# A helical minibinder against a kanamycin kinase

The target was a kanamycin kinase from Streptosporangiaceae, possibly a single domain of it, and the starting design was a 73-residue minibinder.

Target sequence: MSIEVTYDERLRAVPADREAYAAMVGGLKADLARLDAEGAADPSEVFRLLRRVGFGLVVLGEHGEAVSHLERALLLAGESPAARTAVRINLADAHRHAGDLGRAEPLYLEALAIAPSDMRDFALQHLAKHRIDQNRLDEAESLLRETLELREAKGDPELIASTERALAHCRRHTENPD

Starting design: MPTRQEVDDFFASVFAYAMENPRAGERFERMYDSNPDLDDPEAAAEFREILGGHLGDNLERQLEIFRRYLESR

Computed backbone of the complex, before any changes:
């Protein structure tokens, strides 16, 4: 059963095998429902599942349901800057993918403002994708260049490749507008 | 026993990474669902391979938080 995601021409995660991915997300929703019914569930497990379900629902295009789960996750994040950063990025993605760029913008900016140093590259890259959707390509490229510098310093080839793909997309848009 | 904040910070960091590297994310979740024991050197090595590039200098501290969480549940 493949739960792999790929990226479309707008740099959005989409399932490689939608049926398999939906079954996996359905299993996670059942796990979450079981924990909710127990009433004394480990709050870290509830937080983990809410985030997984929320992300999976964004991948499936179920944006309203994703927002609901991710808003619960944000309440559980408490005062943790790392948790609040991650959930805000994911929630912003849900709104952006739904076309609600107005709801997404403050969440991306808030995530970047509080991001721990080891998460700054994630906050920058997702904000850059938002700028691309807004057709603000110069801003997007500037954010992605900073992202690439941070990821090159980390030395993770998959993250570097992700940012290089985003830069290439941004530059193709600039060279071939509208 | 780690604090809830330490555990939630760990998972938040992993899930941020998974948003950009879904293959690493899938691999992490498969290992997590196997009920791993991080006192087992092979399990520990697998998580180091999955998370090492992302966590960098914080790798061993974060794995210790994760190990203690797994022990406590």
């Amino acid at each position: 059963m493949s739960i792999e995601v790929t990226y479309d021409e707008r740099l959005r995660a989409v399932p490689a095998d939608r049926e398999a991915y939906a079954a996996m997300v359905g299993g996670l929703k059942a796990d979450l429902a079981r924990l909710d019914a127990e009433g004394a569930a480990d709050p870290s497990e509830v937080f983990r599942l809410l985030r997984r379900v929320g992300f999976g629902l964004v991948v499936l295009g179920e944006h309203g349901e994703a927002v609901s789960h991710l808003e619960r996750a944000l309440l559980l994040a408490g005062e943790s800057p790392a948790a609040r950063t991650a959930v805000r990025i994911n929630l912003a993605d849900a709104h952006r993918h739904a076309g609600d760029l107005g709801r997404a913008e403050p969440l991306y900016l808030e995530a970047l403002a509080i991001a721990p140093s080891d998460m700054r590259d994630f906050a920058l890259q997702h904000l850059a994708k938002h700028r691309i959707d807004q057709n603000r390509l110069d801003e997007a490229e500037s954010l992605l260049r900073e992202t690439l510098e941070l990821r090159e310093a980390k030395g993770d080839p998959e993250l570097i490749a992700s940012t290089e793909r985003a830069l290439a997309h941004c530059r193709r848009h600039t060279e071939n507008p509208d | 026993m780690p604090t809830r904040q330490e555990v939630d910070d760990f998972f938040a960091s992993v899930f941020a990474y998974a948003m950009e590297n879904p293959r690493a994310g899938e691999r992490f979740e498969r290992m997590y669902d196997s009920n791993p024991d991080l006192d087992d050197p092979e399990a520990a090595a697998e998580f180091r391979e999955i998370l090492g590039g992302h966590l960098g200098d914080n790798l061993e501290r974060q794995l210790e938080i994760f190990r203690r969480y797994l022990e406590s549940r």

The binder's first helix lay across a largely helical surface of the target. Its early turns met the target's P43, S44, F47 and S80, its middle passed R48, R51 and R52, and its far end reached F122, R151 and L159. The second helix added contacts along the arginines, while the binder's C-terminus met the acidic D42 and E45.

All structures were computed models, and every effect on binding was predicted from the modelled interface, not measured. Each mutant was made from, and compared with, the best design so far.

## 1. A12Y and Y17S

The binder's A12 rested against the target's A82 and A83, while Y17 hydrogen-bonded to D156 and lay on L159. The pair of changes was predicted to leave the binder holding the target far less tightly, and was dropped. Y12 added contact with the target's F47, but S17 only grazed F122. Crowding at position 12, loss of the ring at 17, or both could have been responsible.

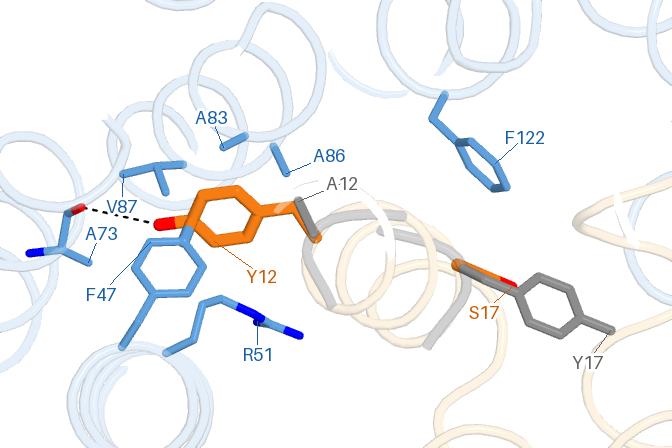
A12Y and Y17S near the target's F47, A83 and F122, with old side chains in gray, new ones in orange and target residues in blue. Here and below, any dashes link polar atoms that lie close in one sampled model; only those that persist from model to model count as bonds in the text.

## 2. F15L

The binder's F15 lay against the target's R48, R51 and R52. With leucine there, the binder was predicted to bind less avidly, so phenylalanine stayed. L15 touched only R51. A shorter, branched side chain presumably could not span the arginines, whose long stems and flat tips offer useful packing surface.

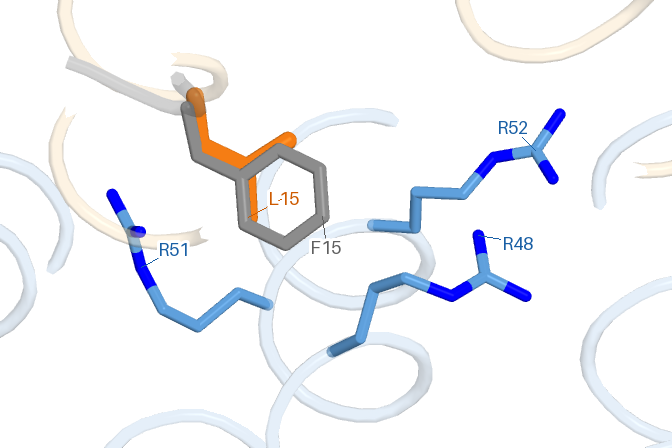
F15L beside the target's R48, R51 and R52.

## 3. D8I and M19E

The binder's D8 hydrogen-bonded to the target's S44 and touched F47. M19 contacted F55, I89, N90 and H126, and its backbone bonded to Y7. The predicted effect of the changes was to boost binding, and both were carried forward.

I8 packed against S44 and F47, plausibly a better match for an aromatic neighbour than a carboxylate. E19 retained F55, formed a salt bridge with R51 and hydrogen-bonded to N90, suggesting that this partly polar site suited an acid. Neither change could be credited alone.

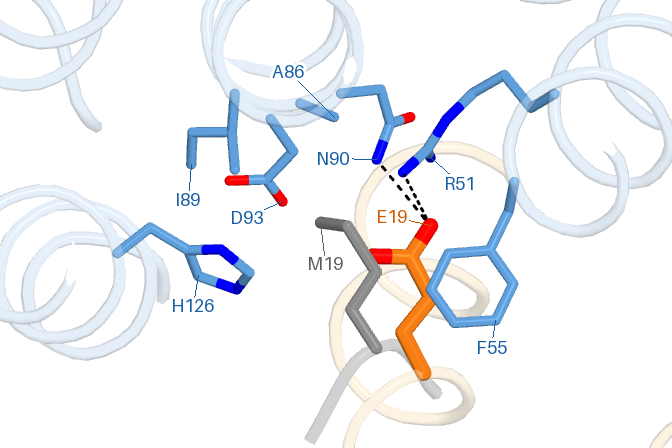
M19E among the target's R51, F55, I89, N90 and H126.

## 4. D9V

The binder's D9 hydrogen-bonded to the target's S80 and leaned on A82. The valine mutant was expected to bind about as well as the best design so far, and was not kept. V9 only brushed those residues, while the binder's I8 gained contact with the target's L76, and F11 with F47. Either the hydrogen bond mattered little or the added packing offset its loss.

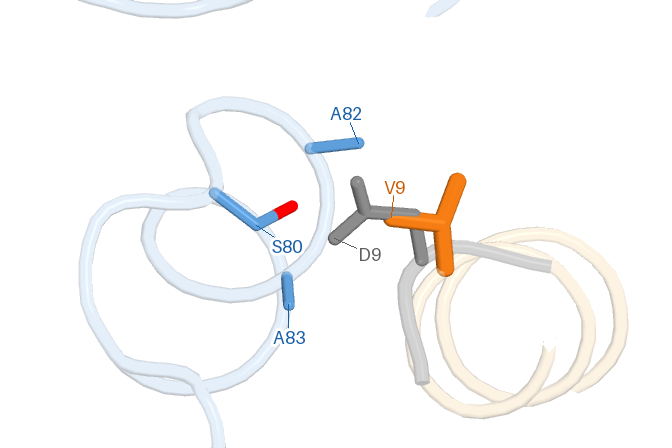
D9V beside the target's S80, A82 and A83.

## 5. A16L

The binder's A16 touched only the target's F122. Leucine seemed to help the modelled binding, and this mutant became the best design so far. L16 reached A86, I89 and M119 as well as F122. The longer side chain apparently occupied a hydrophobic hollow that a methyl group had left mostly empty.

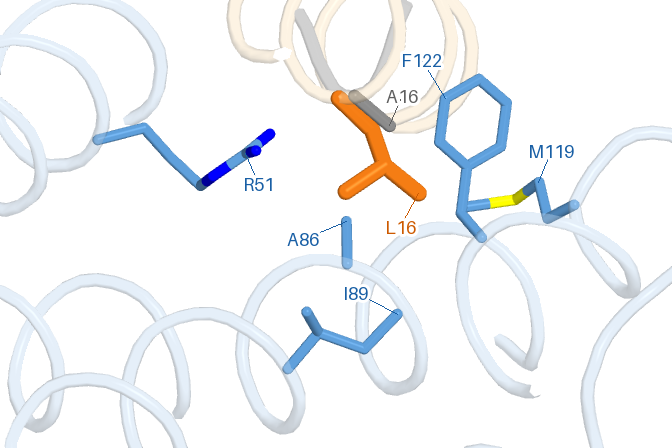
A16L among the target's A86, I89, M119 and F122.

## 6. L16Q and E20T

The binder's L16 sat in that hollow. E20 formed a salt bridge with the target's R151, hydrogen-bonded to Q125 and S162, and touched F122 and L159. Together the changes left predicted binding far weaker, and they were discarded. The models found no reliable placement for this mutant. Threonine lacks the charge and reach of glutamate, a plausible cause, though a contribution from Q16 could not be excluded.

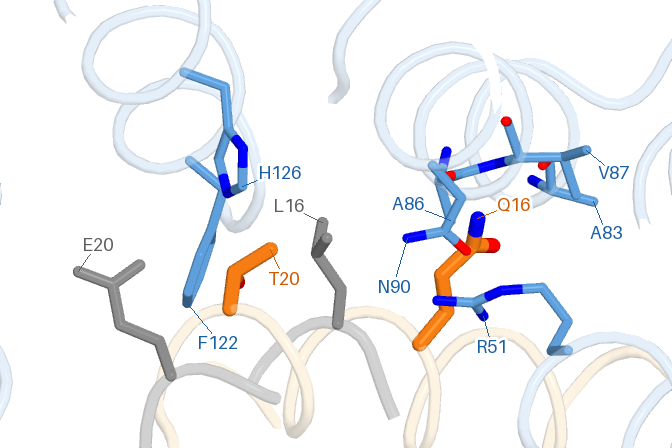
L16Q and E20T overlaid on the earlier design's pose, near the target's A86, N90, F122 and H126.

## 7. E26D and Y32L

The binder's E26 had no lasting target contact at this stage, while Y32 hydrogen-bonded to the target's E45 and lay against R48. With both changes, the binder was expected to bind much as before, and neither was adopted. D26 hydrogen-bonded to the target's S2, and L32 kept R48 but lost E45. One peripheral polar interaction may simply have replaced another.

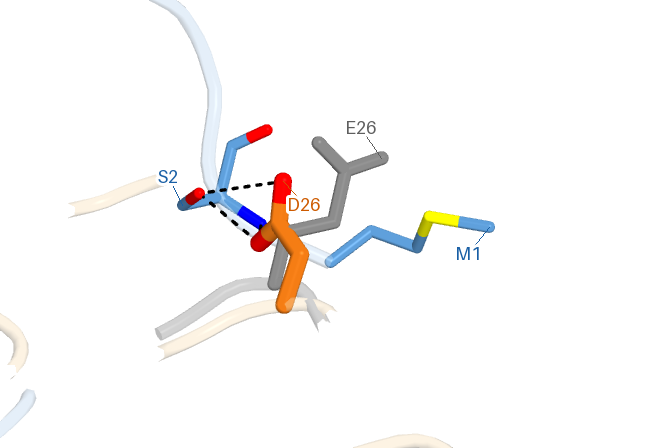
E26D beside the target's M1 and S2.

## 8. Y17K and Y69R

The binder's Y17 lay on the target's F122 and L159 and bonded to D156, while Y69 hydrogen-bonded to D42 and E45. The computed effect was to reduce binding sharply, and the mutant was set aside. No dependable binding arrangement emerged. Although each new positive charge had acidic target residues nearby, this evidently did not compensate for removing the rings; the individual costs were unresolved.

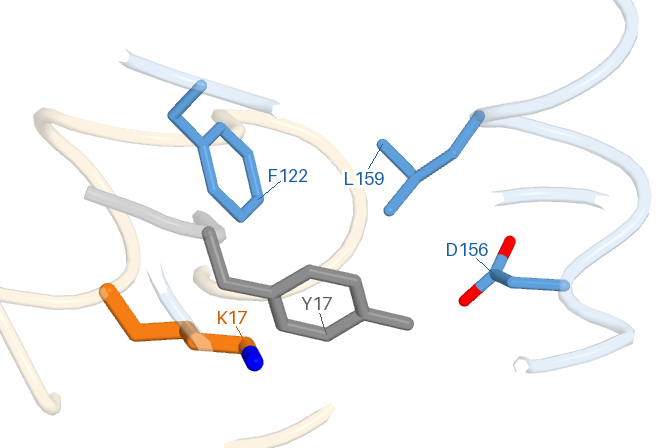
Y17K overlaid on the earlier design's pose, near the target's F122, D156 and L159.

## 9. S13N and E20P

The binder's S13 skimmed the target's D118 and M119, and E20 held its polar network with Q125, R151 and S162. This mutant was predicted to bind far less avidly than the best design so far, and was rejected. Its position on the target was again uncertain. Proline was the likelier culprit, since it removes the carboxylate and lacks the backbone NH used in helical hydrogen bonding, but it was not tested alone.

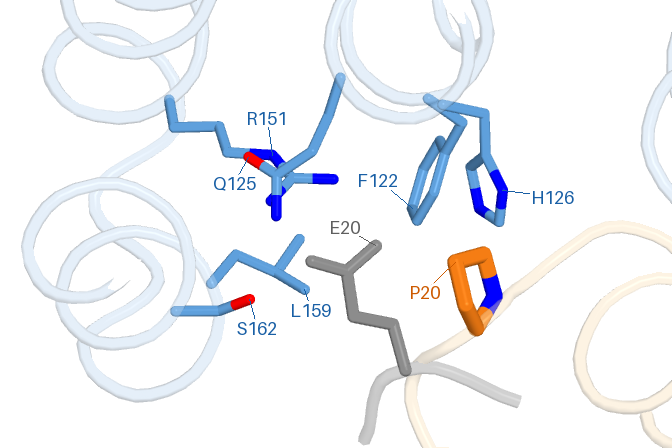
E20P overlaid on the earlier design's pose, near the target's Q125, H126, R151 and S162.

## 10. S13Q and L16I

The binder's S13 lay at the edge of the interface, and L16 contacted the target's A86, I89, M119 and F122. The changes seemed neutral for predicted binding and were not retained. Q13 remained marginal, while I16 kept M119 and F122 but lost A86 and I89. Filling the whole hollow was apparently unnecessary, although a new hydrogen bond from the binder's H54 to the target's K154 may have compensated.

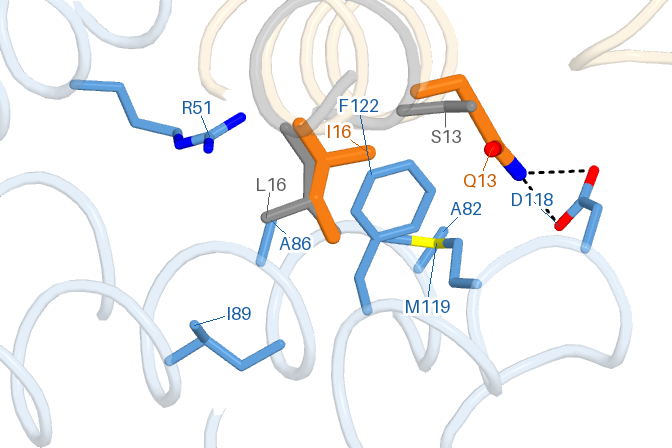
S13Q and L16I near the target's A82, A86, I89, M119 and F122.

## 11. Y17F and Y69W

The binder's Y17 bonded to the target's D156 through its hydroxyl, and Y69 bonded to D42 and E45. These changes were predicted to leave the binder attached about as tightly, and the tyrosines stayed. F17 still covered F122 and L159, while W69 bonded to D42 and rested on E45. Preserving the rings seemed to matter more than preserving every hydrogen bond.

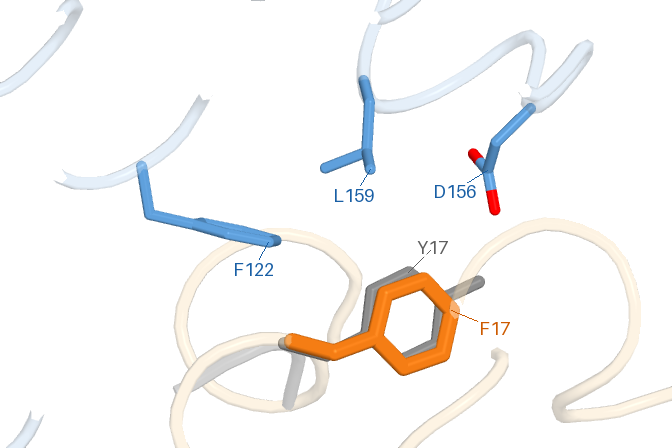
Y17F beside the target's F122, D156 and L159.

## 12. D9F

The binder's D9 lay against the target's A82, hydrogen-bonded to S80. With phenylalanine there, the binder was expected to bind far less avidly, and the change was dropped. F9 touched only A82, and the binder's Q5 lost its packing against S80. Since valine had also forfeited these S80 interactions without a predicted penalty, the ring's bulk was the more likely problem.

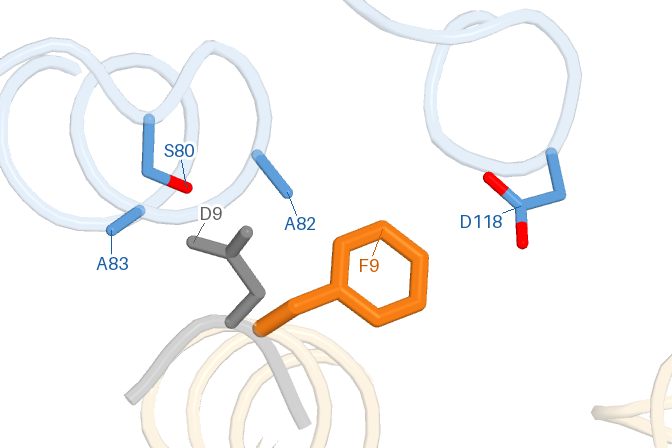
D9F near the target's S80, A82, A83 and D118.

## 13. Y17F and R73K

The binder's Y17 contacted the target's F122, D156 and L159, and its terminal R73 formed a salt bridge with E45. The changes were predicted to leave binding essentially as it was, and were not carried forward. F17 again kept its hydrophobic partners, and K73 preserved the salt bridge. A plain ring and either basic side chain appeared sufficient.

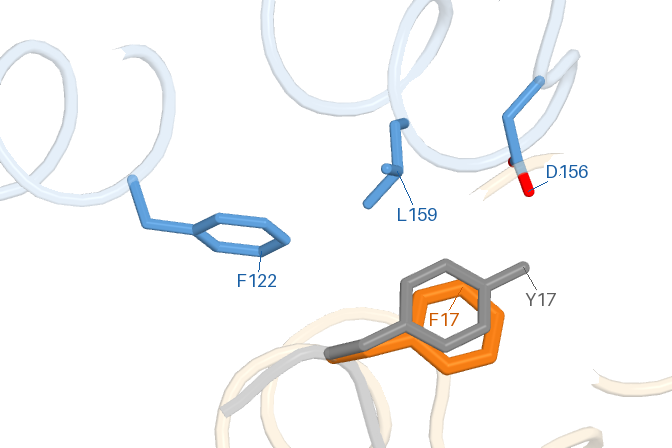
Y17F with the target's F122, D156 and L159.

## 14. L55M

The binder's L55, in the third helix, made only glancing contact with the target's D118. The methionine mutant was predicted to bind about as well as the best design so far, which remained in place. M55 had no persistent target partner, as might be expected of a conservative change at the fringe of the interface.

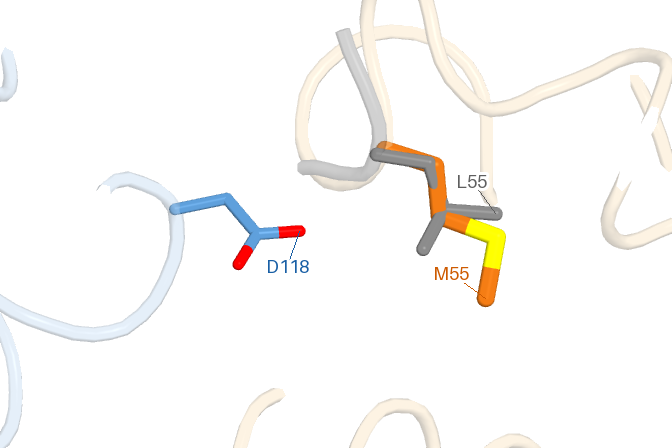
L55M near the target's D118.

## 15. L16E and L51A

The binder's L16 occupied the hydrophobic hollow, whereas its L51 had no regular contact with the target. The pair appeared neutral in the binding prediction and was not kept. A51 stayed clear of the target. E16 retained M119 and F122 and formed a salt bridge with the target's R51, which may have repaid the packing lost at A86 and I89. This tolerance of a polar residue also pointed toward E20T as the main liability in mutant 6.

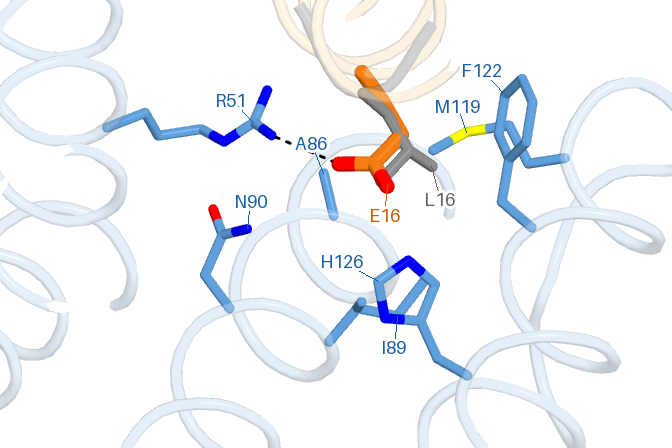
L16E among the target's R51, A86, I89, M119 and F122.

## 16. R4Q and E29N

The binder's R4 rested on the target's P43, and E29 formed salt bridges with R48 and R52. The changes were predicted to leave the binder holding the target more tightly, and both were carried forward.

Q4 kept P43, and N29 touched R52 without the salt bridges. Elsewhere the binder's F11 gained contact with the target's F47, P22 with V5, and Y69 with S44. A slightly different seating may have helped, but the contacts did not clearly explain the gain or assign it to either change.

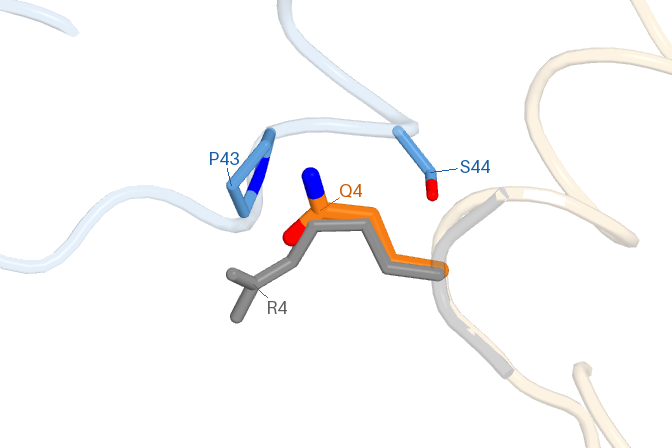
R4Q beside the target's P43 and S44.

## 17. I8L

The binder's I8 packed against the target's S44 and F47. With leucine instead, the binder was expected to bind less avidly, so isoleucine was retained. L8 touched the same residues, leaving the loss unexplained by contacts alone. Isoleucine branches closer to the backbone and may have fitted this surface more snugly.

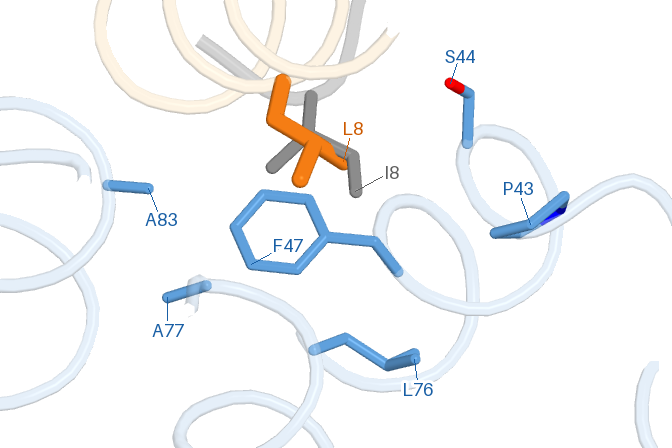
I8L near the target's P43, S44, F47 and L76.

## 18. F15Q

By this stage, the binder's F15 rested only on the target's R52. Glutamine was predicted to leave binding much as it was, and was not adopted. Q15 contacted both R51 and R52. Leucine, tried in an earlier background, had missed R52, so reaching this arginine may have mattered more than having a ring.

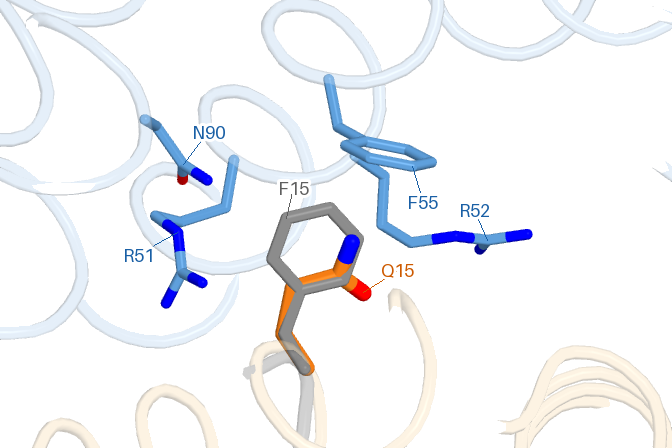
F15Q near the target's R51, R52, F55 and N90.

## What the target wanted

The best design overall was mutant 16, carrying R4Q, D8I, A16L, M19E and E29N. Its interface was modelled with confidence, and it was predicted to bind far better than the starting design.

Final design: MPTQQEVIDFFASVFLYAEENPRAGERFNRMYDSNPDLDDPEAAAEFREILGGHLGDNLERQLEIFRRYLESR

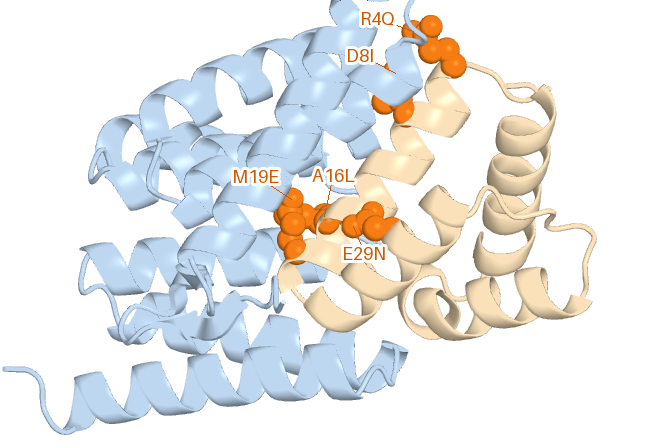
The final complex, with the target in pale blue, the binder in pale orange and side chains that differ from the start as orange spheres.

The predictions favored an interface carried by the binder's first helix. Position 8 preferred isoleucine to leucine against the target's S44 and F47. Position 15 accepted phenylalanine or glutamine, both of which reached R52. Position 16 did better with leucine than alanine, and tolerated isoleucine or glutamate, which also reached M119 and F122. An aromatic ring at 17 covered F122 and L159, with the hydroxyl optional. Glutamates at 19 and 20 complemented the target's R51 and R151, although neither was changed in isolation.

The periphery was more forgiving in the models. Binder position 69 accepted tyrosine or tryptophan, 73 accepted arginine or lysine, and the salt bridges from 29 were dispensable. The predictions argued against a bulky ring at 9 and leucine at 8 or 15. On the less direct evidence of paired changes, they also discouraged tyrosine at 12, loss of the rings at 17 and 69, and threonine or proline at 20.